The binder covered a surface of strands and connecting loops on a bacterial VOC family protein, where methionines, aromatic rings and branched hydrophobic side chains lay among several acidic residues. The starting binder was a nanobody (VHH) of 117 residues. All structures and outcomes here were computed, and no binder was made or assayed.

Target sequence: MGAPVEWFDIMGKDGEQLKKFYSSLFGWKINSDNPMNYGVTDTDSGRGIGGGIATDEQGQPSVTIYITVKDINAKLKEIKTSGGSVLIERTVIPEMVTFAIFSDPDGNKIGLVEETECHDG

Starting nanobody: QVQLQESGGGLVQAGGSLRLSCAASGSISDFLFMGWYRQAPGKQRELVAVITDDGTNYADSVKGRFTISRDNAKNTVYLQMDSLRPEDTAVYYCNAAAGPYIGSQYWGQGTQVTVSS

Residues were numbered sequentially along each chain, not by an antibody scheme. At the outset, the binder's CDR3 lay across target Asp9, Met36, Tyr38, Tyr66 and Phe99, CDR1 reached target Pro35 and Ile93, and the framework met target Ile88 and Thr91. Each design was made by editing the current lead, initially the starting nanobody, and was compared with it.

The CDR3 edits p.Ser104Tyr/p.Tyr106Leu ranked lower than the start and were dropped. Tyr104 kept serine's contact with target Tyr38 and also reached target Val40, while Leu106 still lay against target Met36. Nearby, binder Ala98 lost its packing on target Asn34 and Met36. That loss may have outweighed the added contact, but neither edit could be singled out.

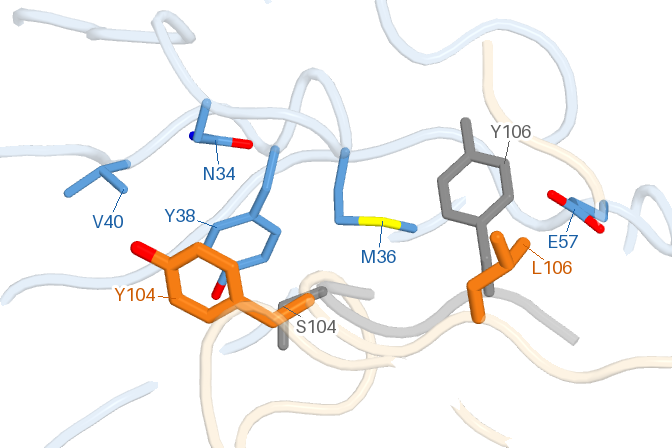
The p.Ser104Tyr/p.Tyr106Leu edits near target Met36, Tyr38 and Val40, with old side chains in gray, new ones in orange and target residues in blue. The close-ups each come from a single predicted structure, whose polar contacts are dashed; the text counts only contacts that most of the models share.

With p.Tyr106Gln, predicted binding was stronger, and this design became the current lead. The neutral amide side chain rested on target Met36, as the tyrosine had. The gains appeared elsewhere, where binder Gln44, Val50 and Thr52 now met target Glu89, Ile93 and Met96, respectively. The nanobody may therefore have settled differently against the surface.

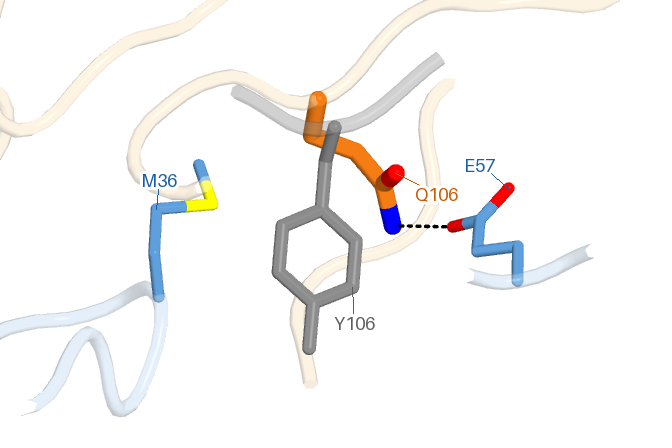
The p.Tyr106Gln edit beside target Met36 and Glu57.

In CDR2, p.Asp54Arg ranked about level with the current lead and was not kept. Aspartate had only grazed the like-charged target Glu95. Arginine formed a salt bridge with that residue, hydrogen-bonded to its backbone and lay against target Met96. The cost of desolvating and ordering a long, charged side chain may have offset these additions.

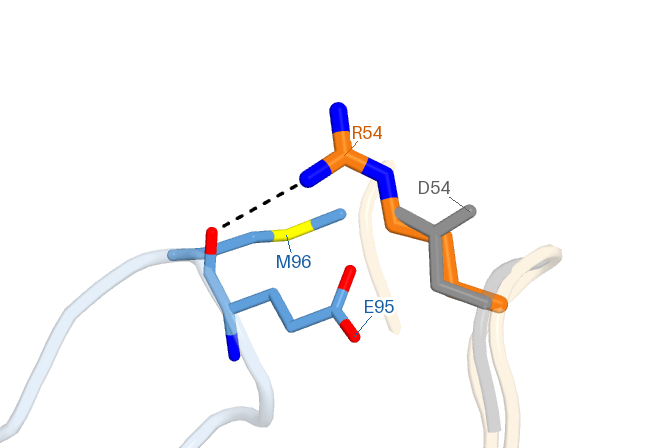
The p.Asp54Arg edit with target Glu95 and Met96.

The CDR1 edit p.Phe33Leu was strongly disfavored by the calculation. Phenylalanine had packed against target Ile93, whereas the leucine variant could not be placed reliably on the target. Its contacts were thus unknown, and the cause of the loss remained uncertain.

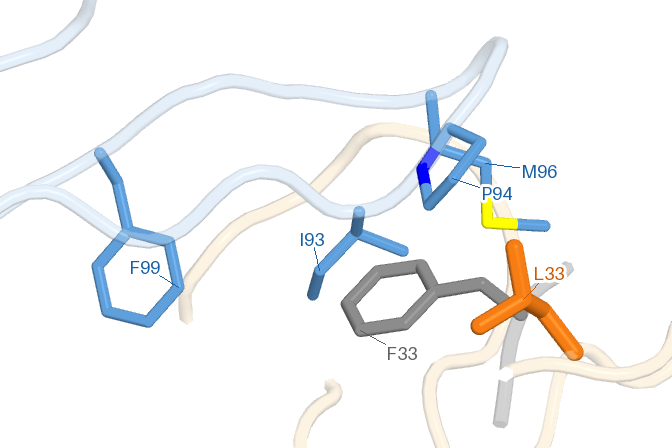
The p.Phe33Leu edit near target Ile93, Met96 and Phe99.

The design carrying p.Pro100Phe in CDR3 was a much poorer predicted binder. Proline had sat against target Val97 and Phe99. Phenylalanine retained Val97 but exchanged Phe99 for target Val113. Proline probably offered both a compact fit and a constrained loop backbone, neither of which a larger ring could reproduce.

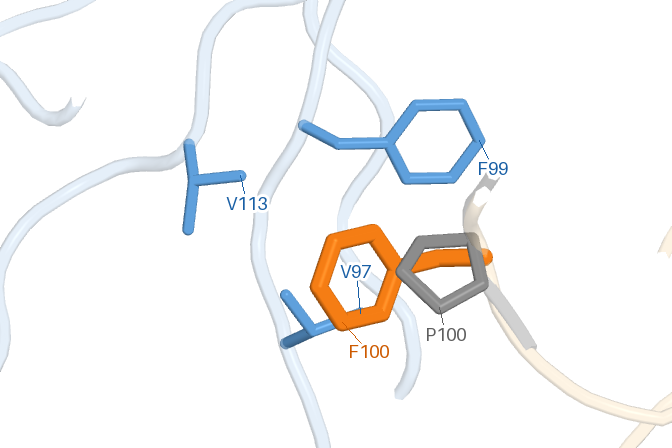
The p.Pro100Phe edit among target Val97, Phe99 and Val113.

Also in CDR3, p.Tyr101Phe/p.Ser104Gln was far inferior by the score. Without the hydroxyl, Phe101 still touched target Trp7 and Tyr66 but no longer Tyr38, which Gln104 contacted as serine had. Binder Tyr37 and Val50 lost their packing on target Ile88 and Ile93, and binder Asn57 lost its hydrogen bond to the backbone of target Val92. The disturbance spread well beyond CDR3, and either edit might have caused it.

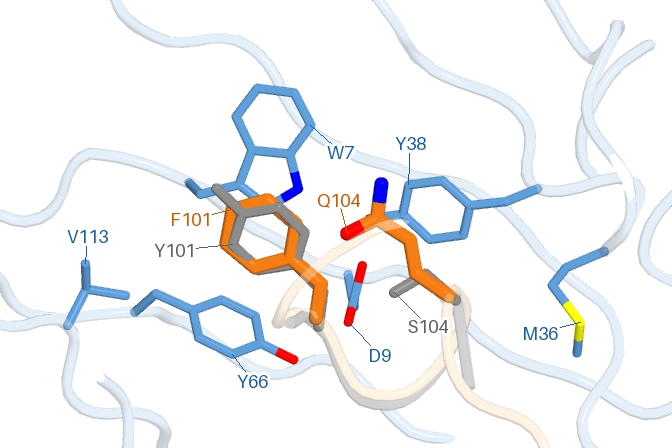
The p.Tyr101Phe/p.Ser104Gln edits with target Trp7, Tyr38 and Tyr66.

The CDR3 edit p.Ala98Val ranked far higher and joined Gln106 in the current lead. Alanine had touched target Asn34 and Met36, and valine extended this packing to target Pro35 and Tyr38. Its branched side chain appeared to fill space along this target loop that a methyl group had left open. The gain came despite the loss of a hydrogen bond between binder Tyr37 and target Thr91.

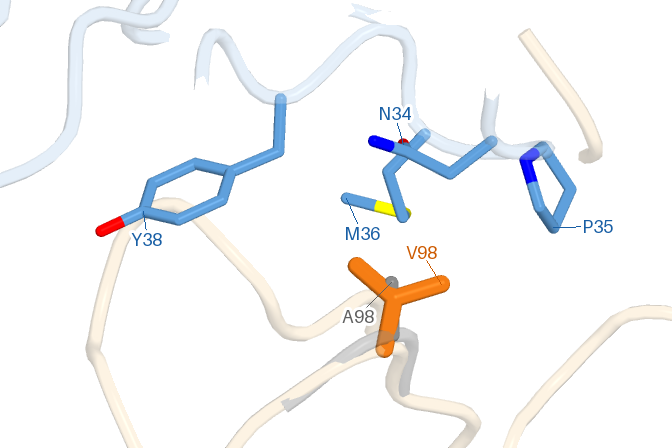
The p.Ala98Val edit against target Asn34, Pro35, Met36 and Tyr38.

Predicted binding was much weaker with p.Asn57Trp/p.Val98Met. In CDR2, tryptophan packed on target Val92 and Pro94 but gave up asparagine's hydrogen bond to the Val92 backbone. The longer, unbranched Met98 kept target Asn34, Pro35 and Met36 but missed Tyr38. Each edit removed an interaction, so their shares of the loss could not be separated.

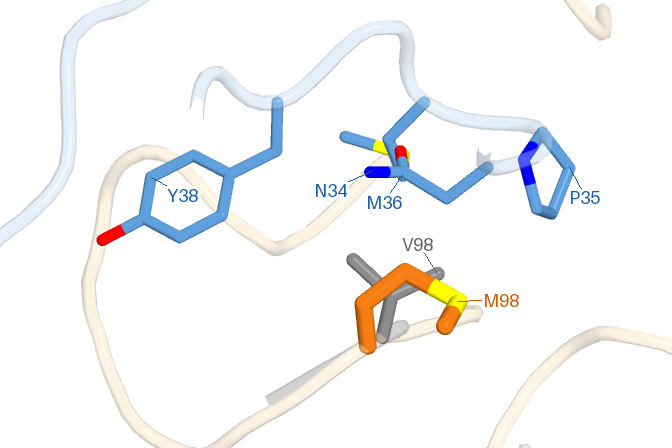
The p.Val98Met edit with target Asn34, Pro35, Met36 and Tyr38.

The p.Tyr101Asp design ranked far below the current lead. Tyrosine had nestled among target Trp7, Tyr38 and Tyr66, and with aspartate no dependable binding geometry emerged. A short carboxylate was presumably a poor substitute in this aromatic cluster, particularly with the acidic target Asp9 nearby.

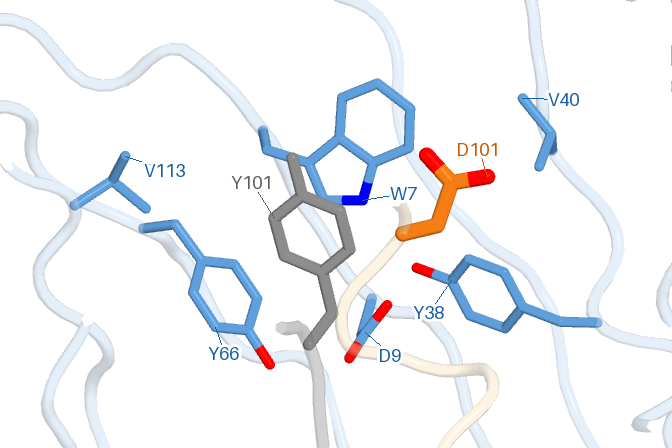
The p.Tyr101Asp variant laid onto the earlier design's pose, with target Trp7, Asp9, Tyr38 and Tyr66.

On its own, p.Ser104Tyr was heavily disfavored by the calculation. Serine had fitted against target Tyr38, but the position of the tyrosine variant on the target was uncertain. Tyrosine had found room here in the earlier paired design, before Val98 was present. One possibility was that a large side chain was harder to accommodate once valine also lay against target Tyr38.

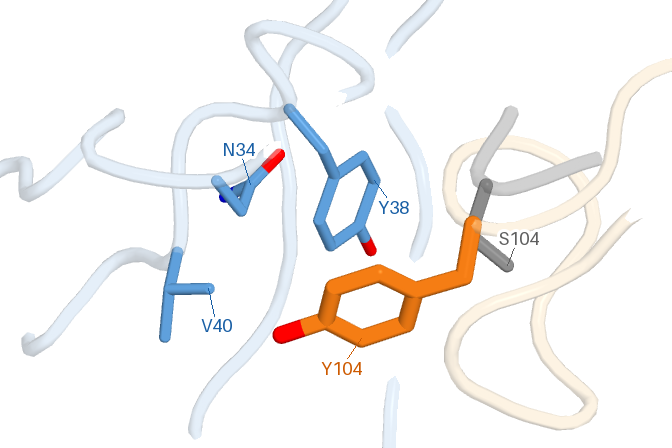
The p.Ser104Tyr edit near target Asn34, Tyr38 and Val40.

The edit p.Val98Gly gave a far poorer predicted binder. Valine's packing on target Asn34, Pro35, Met36 and Tyr38 shrank to a marginal contact with Met36. Binder Tyr37 regained its hydrogen bond to target Thr91, while binder Asn57 lost its bond to target Val92. Removing the side chain probably emptied the space valine had filled and may also have loosened CDR3.

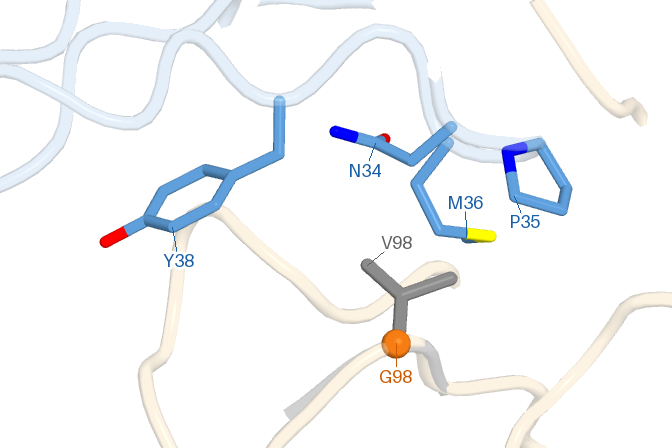
The p.Val98Gly edit beside target Asn34, Pro35, Met36 and Tyr38.

Together, p.Met34Val/p.Asp54Arg were superior by the score, and both passed into the current lead. Binder position 34 in CDR1 made no persistent target contact as either methionine or valine. Arg54 replaced aspartate's glancing contact with packing and a salt bridge to target Glu95. Because arginine alone had made no clear difference in an earlier lead, the gain could not be assigned to that bridge. An indirect effect of Val34, or of the combination, was also possible.

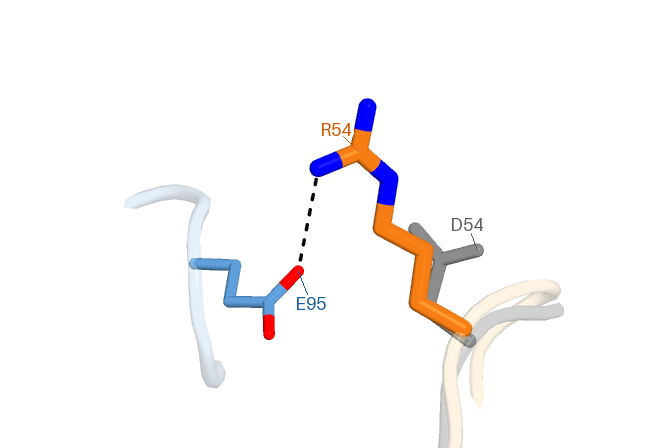
The p.Asp54Arg edit facing target Glu95.

Applied to this lead, p.Phe33Leu again gave much weaker predicted binding. This time the variant could be placed, and leucine lay against target Ile93 just as phenylalanine had. The contacts did not explain the loss, although the flat ring may have provided a fit that leucine could not match.

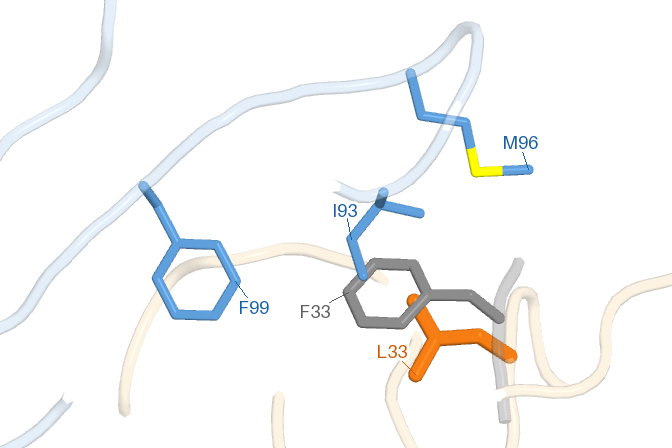
The p.Phe33Leu edit with target Ile93, Met96 and Phe99.

At the same position, p.Phe33Asp ranked lower than the current lead. Aspartate also touched target Ile93, a nonpolar partner with nothing to offer a carboxylate. Yet the penalty was smaller than with leucine, so hydrophobicity alone could not account for the preference for phenylalanine.

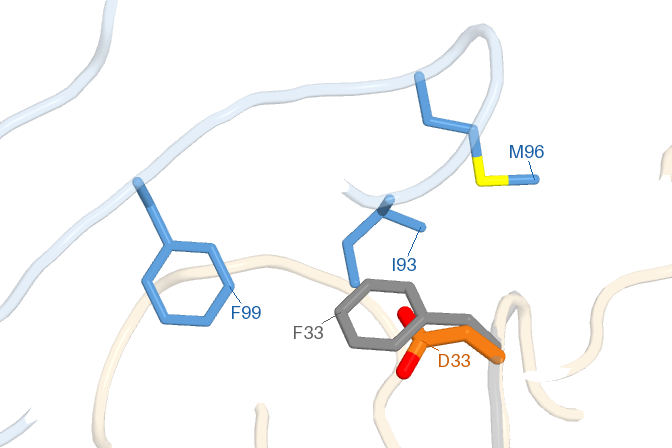
The p.Phe33Asp edit near target Ile93, Met96 and Phe99.

The CDR3 edit p.Gln105Leu was disfavored by the calculation. Glutamine had only brushed target Met36 and Phe99, whereas leucine packed on Phe99. Binder Phe33 also reached target Phe99, binder Gln44 met target Leu87, and binder Tyr37 hydrogen-bonded to target Thr91. These apparent gains left the outcome unexplained.

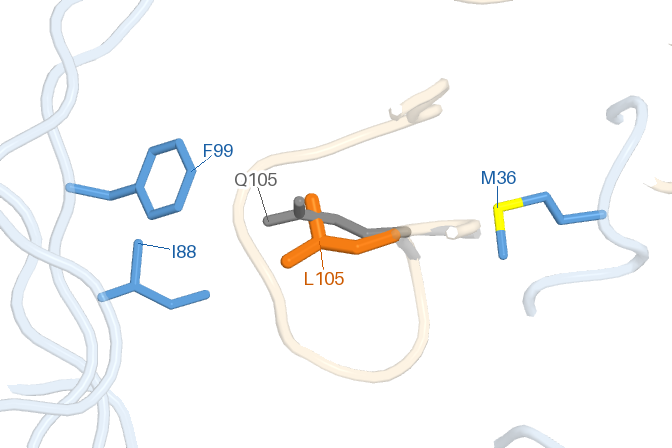
The p.Gln105Leu edit among target Met36, Ile88 and Phe99.

With p.Gln106Arg, the design was inferior by the score. Arginine retained the packing on target Met36, hydrogen-bonded to its backbone and reached target Glu57 to form a salt bridge. Binder Val2 and Phe33 gained contacts with target Met36 and Phe99, and binder Tyr37 traded packing on target Thr91 for a hydrogen bond. The contacts offered no clear cause, though the new polar interactions may not have repaid the cost of desolvating the charge.

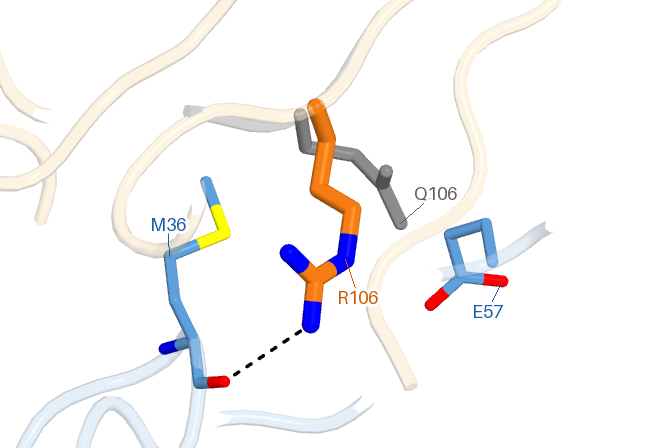
The p.Gln106Arg edit with target Met36 and Glu57.

Predicted binding was far weaker for p.Pro100Lys. Lysine lay against target Met96 and Val97 and, like phenylalanine before it, lost target Phe99. Binder Tyr101 left target Tyr66 and gained Val40, while binder Ile102 and Val2 picked up packing on target Tyr66 and Met36. Hydrogen bonds from binder Arg45 and Asn57 to the backbone of target Leu87 and Val92 disappeared. This broad rearrangement supported the inference that proline held CDR3 in a shape suited to the site.

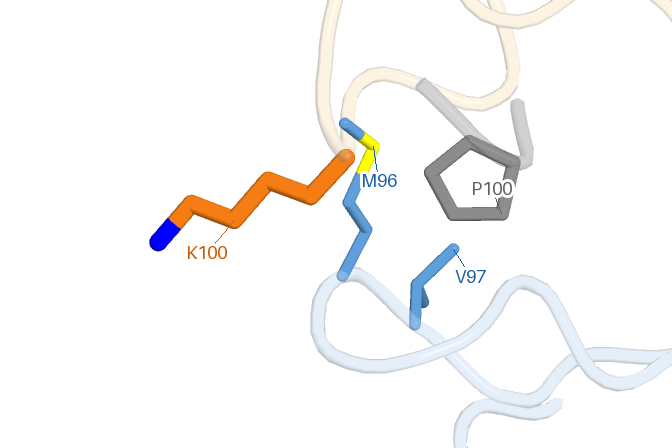
The p.Pro100Lys edit near target Met96 and Val97, with the old binder laid onto the new pose.

The CDR3 edits p.Val98Ile/p.Ile102His produced a poorer predicted binder. Ile98 touched the same target residues as valine. His102 preserved the backbone hydrogen bonds to target Asp9 and Tyr66 and the packing on Met11, but lost target Ile101 and Lys109 while gaining a hydrogen bond to target Asp56. Binder Gln44 also met target Leu87 and hydrogen-bonded to target Glu89. Reduced nonpolar packing at position 102 was a plausible cause, although crowding by Ile98 could not be excluded.

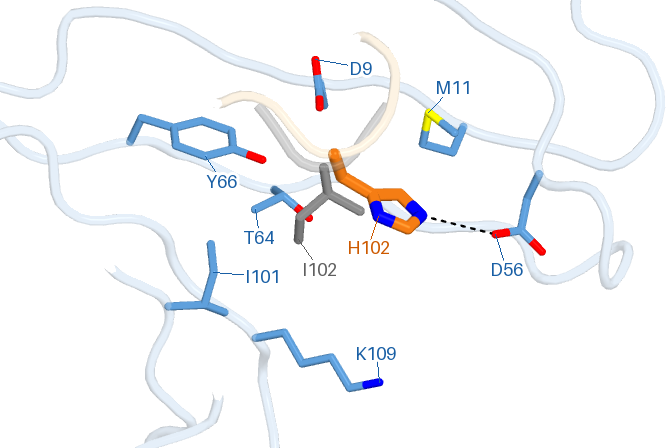
The p.Ile102His edit among target Asp9, Met11, Asp56, Tyr66, Ile101 and Lys109.

The best design overall carried p.Met34Val/p.Asp54Arg/p.Ala98Val/p.Tyr106Gln. It ranked far higher than the starting nanobody, and its interface was predicted with confidence.

Final nanobody: QVQLQESGGGLVQAGGSLRLSCAASGSISDFLFVGWYRQAPGKQRELVAVITDRGTNYADSVKGRFTISRDNAKNTVYLQMDSLRPEDTAVYYCNAAVGPYIGSQQWGQGTQVTVSS

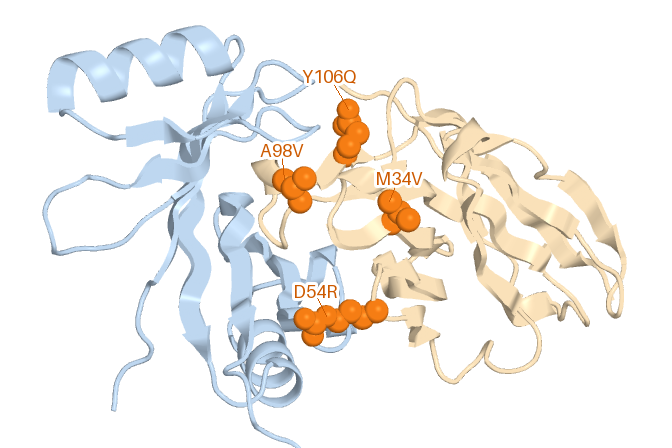
The whole final complex, with the target in pale blue, the binder in pale orange and the side chains that differ from the start as orange spheres.

The predictions favored a closely fitted CDR3 at the center of the interface. This meant a compact, branched valine at binder position 98 against the target Asn34 to Tyr38 segment, proline at 100 against target Val97 and Phe99, and tyrosine at 101 among target Trp7, Tyr38 and Tyr66. The backbone of binder Ile102 and Gly103 hydrogen-bonded to target Asp9, and Ile102 added nonpolar packing, though it was never varied alone. A small serine was preferred at 104, and neutral glutamines at 105 and 106.

Outside CDR3, the predictions favored phenylalanine at binder position 33 against target Ile93. The best design also retained Asn57 and Arg45, which hydrogen-bonded to the target backbone, and had Arg54 opposite target Glu95, although arginine was favored only in combination with Val34. The calculations argued against removing the side chain at 98, replacing Pro100 or Phe33, putting an acid at 101 or adding bulk at 104. Extra salt bridges and hydrogen bonds were not enough on their own, and the largest predicted gain came from a small increase in nonpolar volume beside target Pro35 and Tyr38.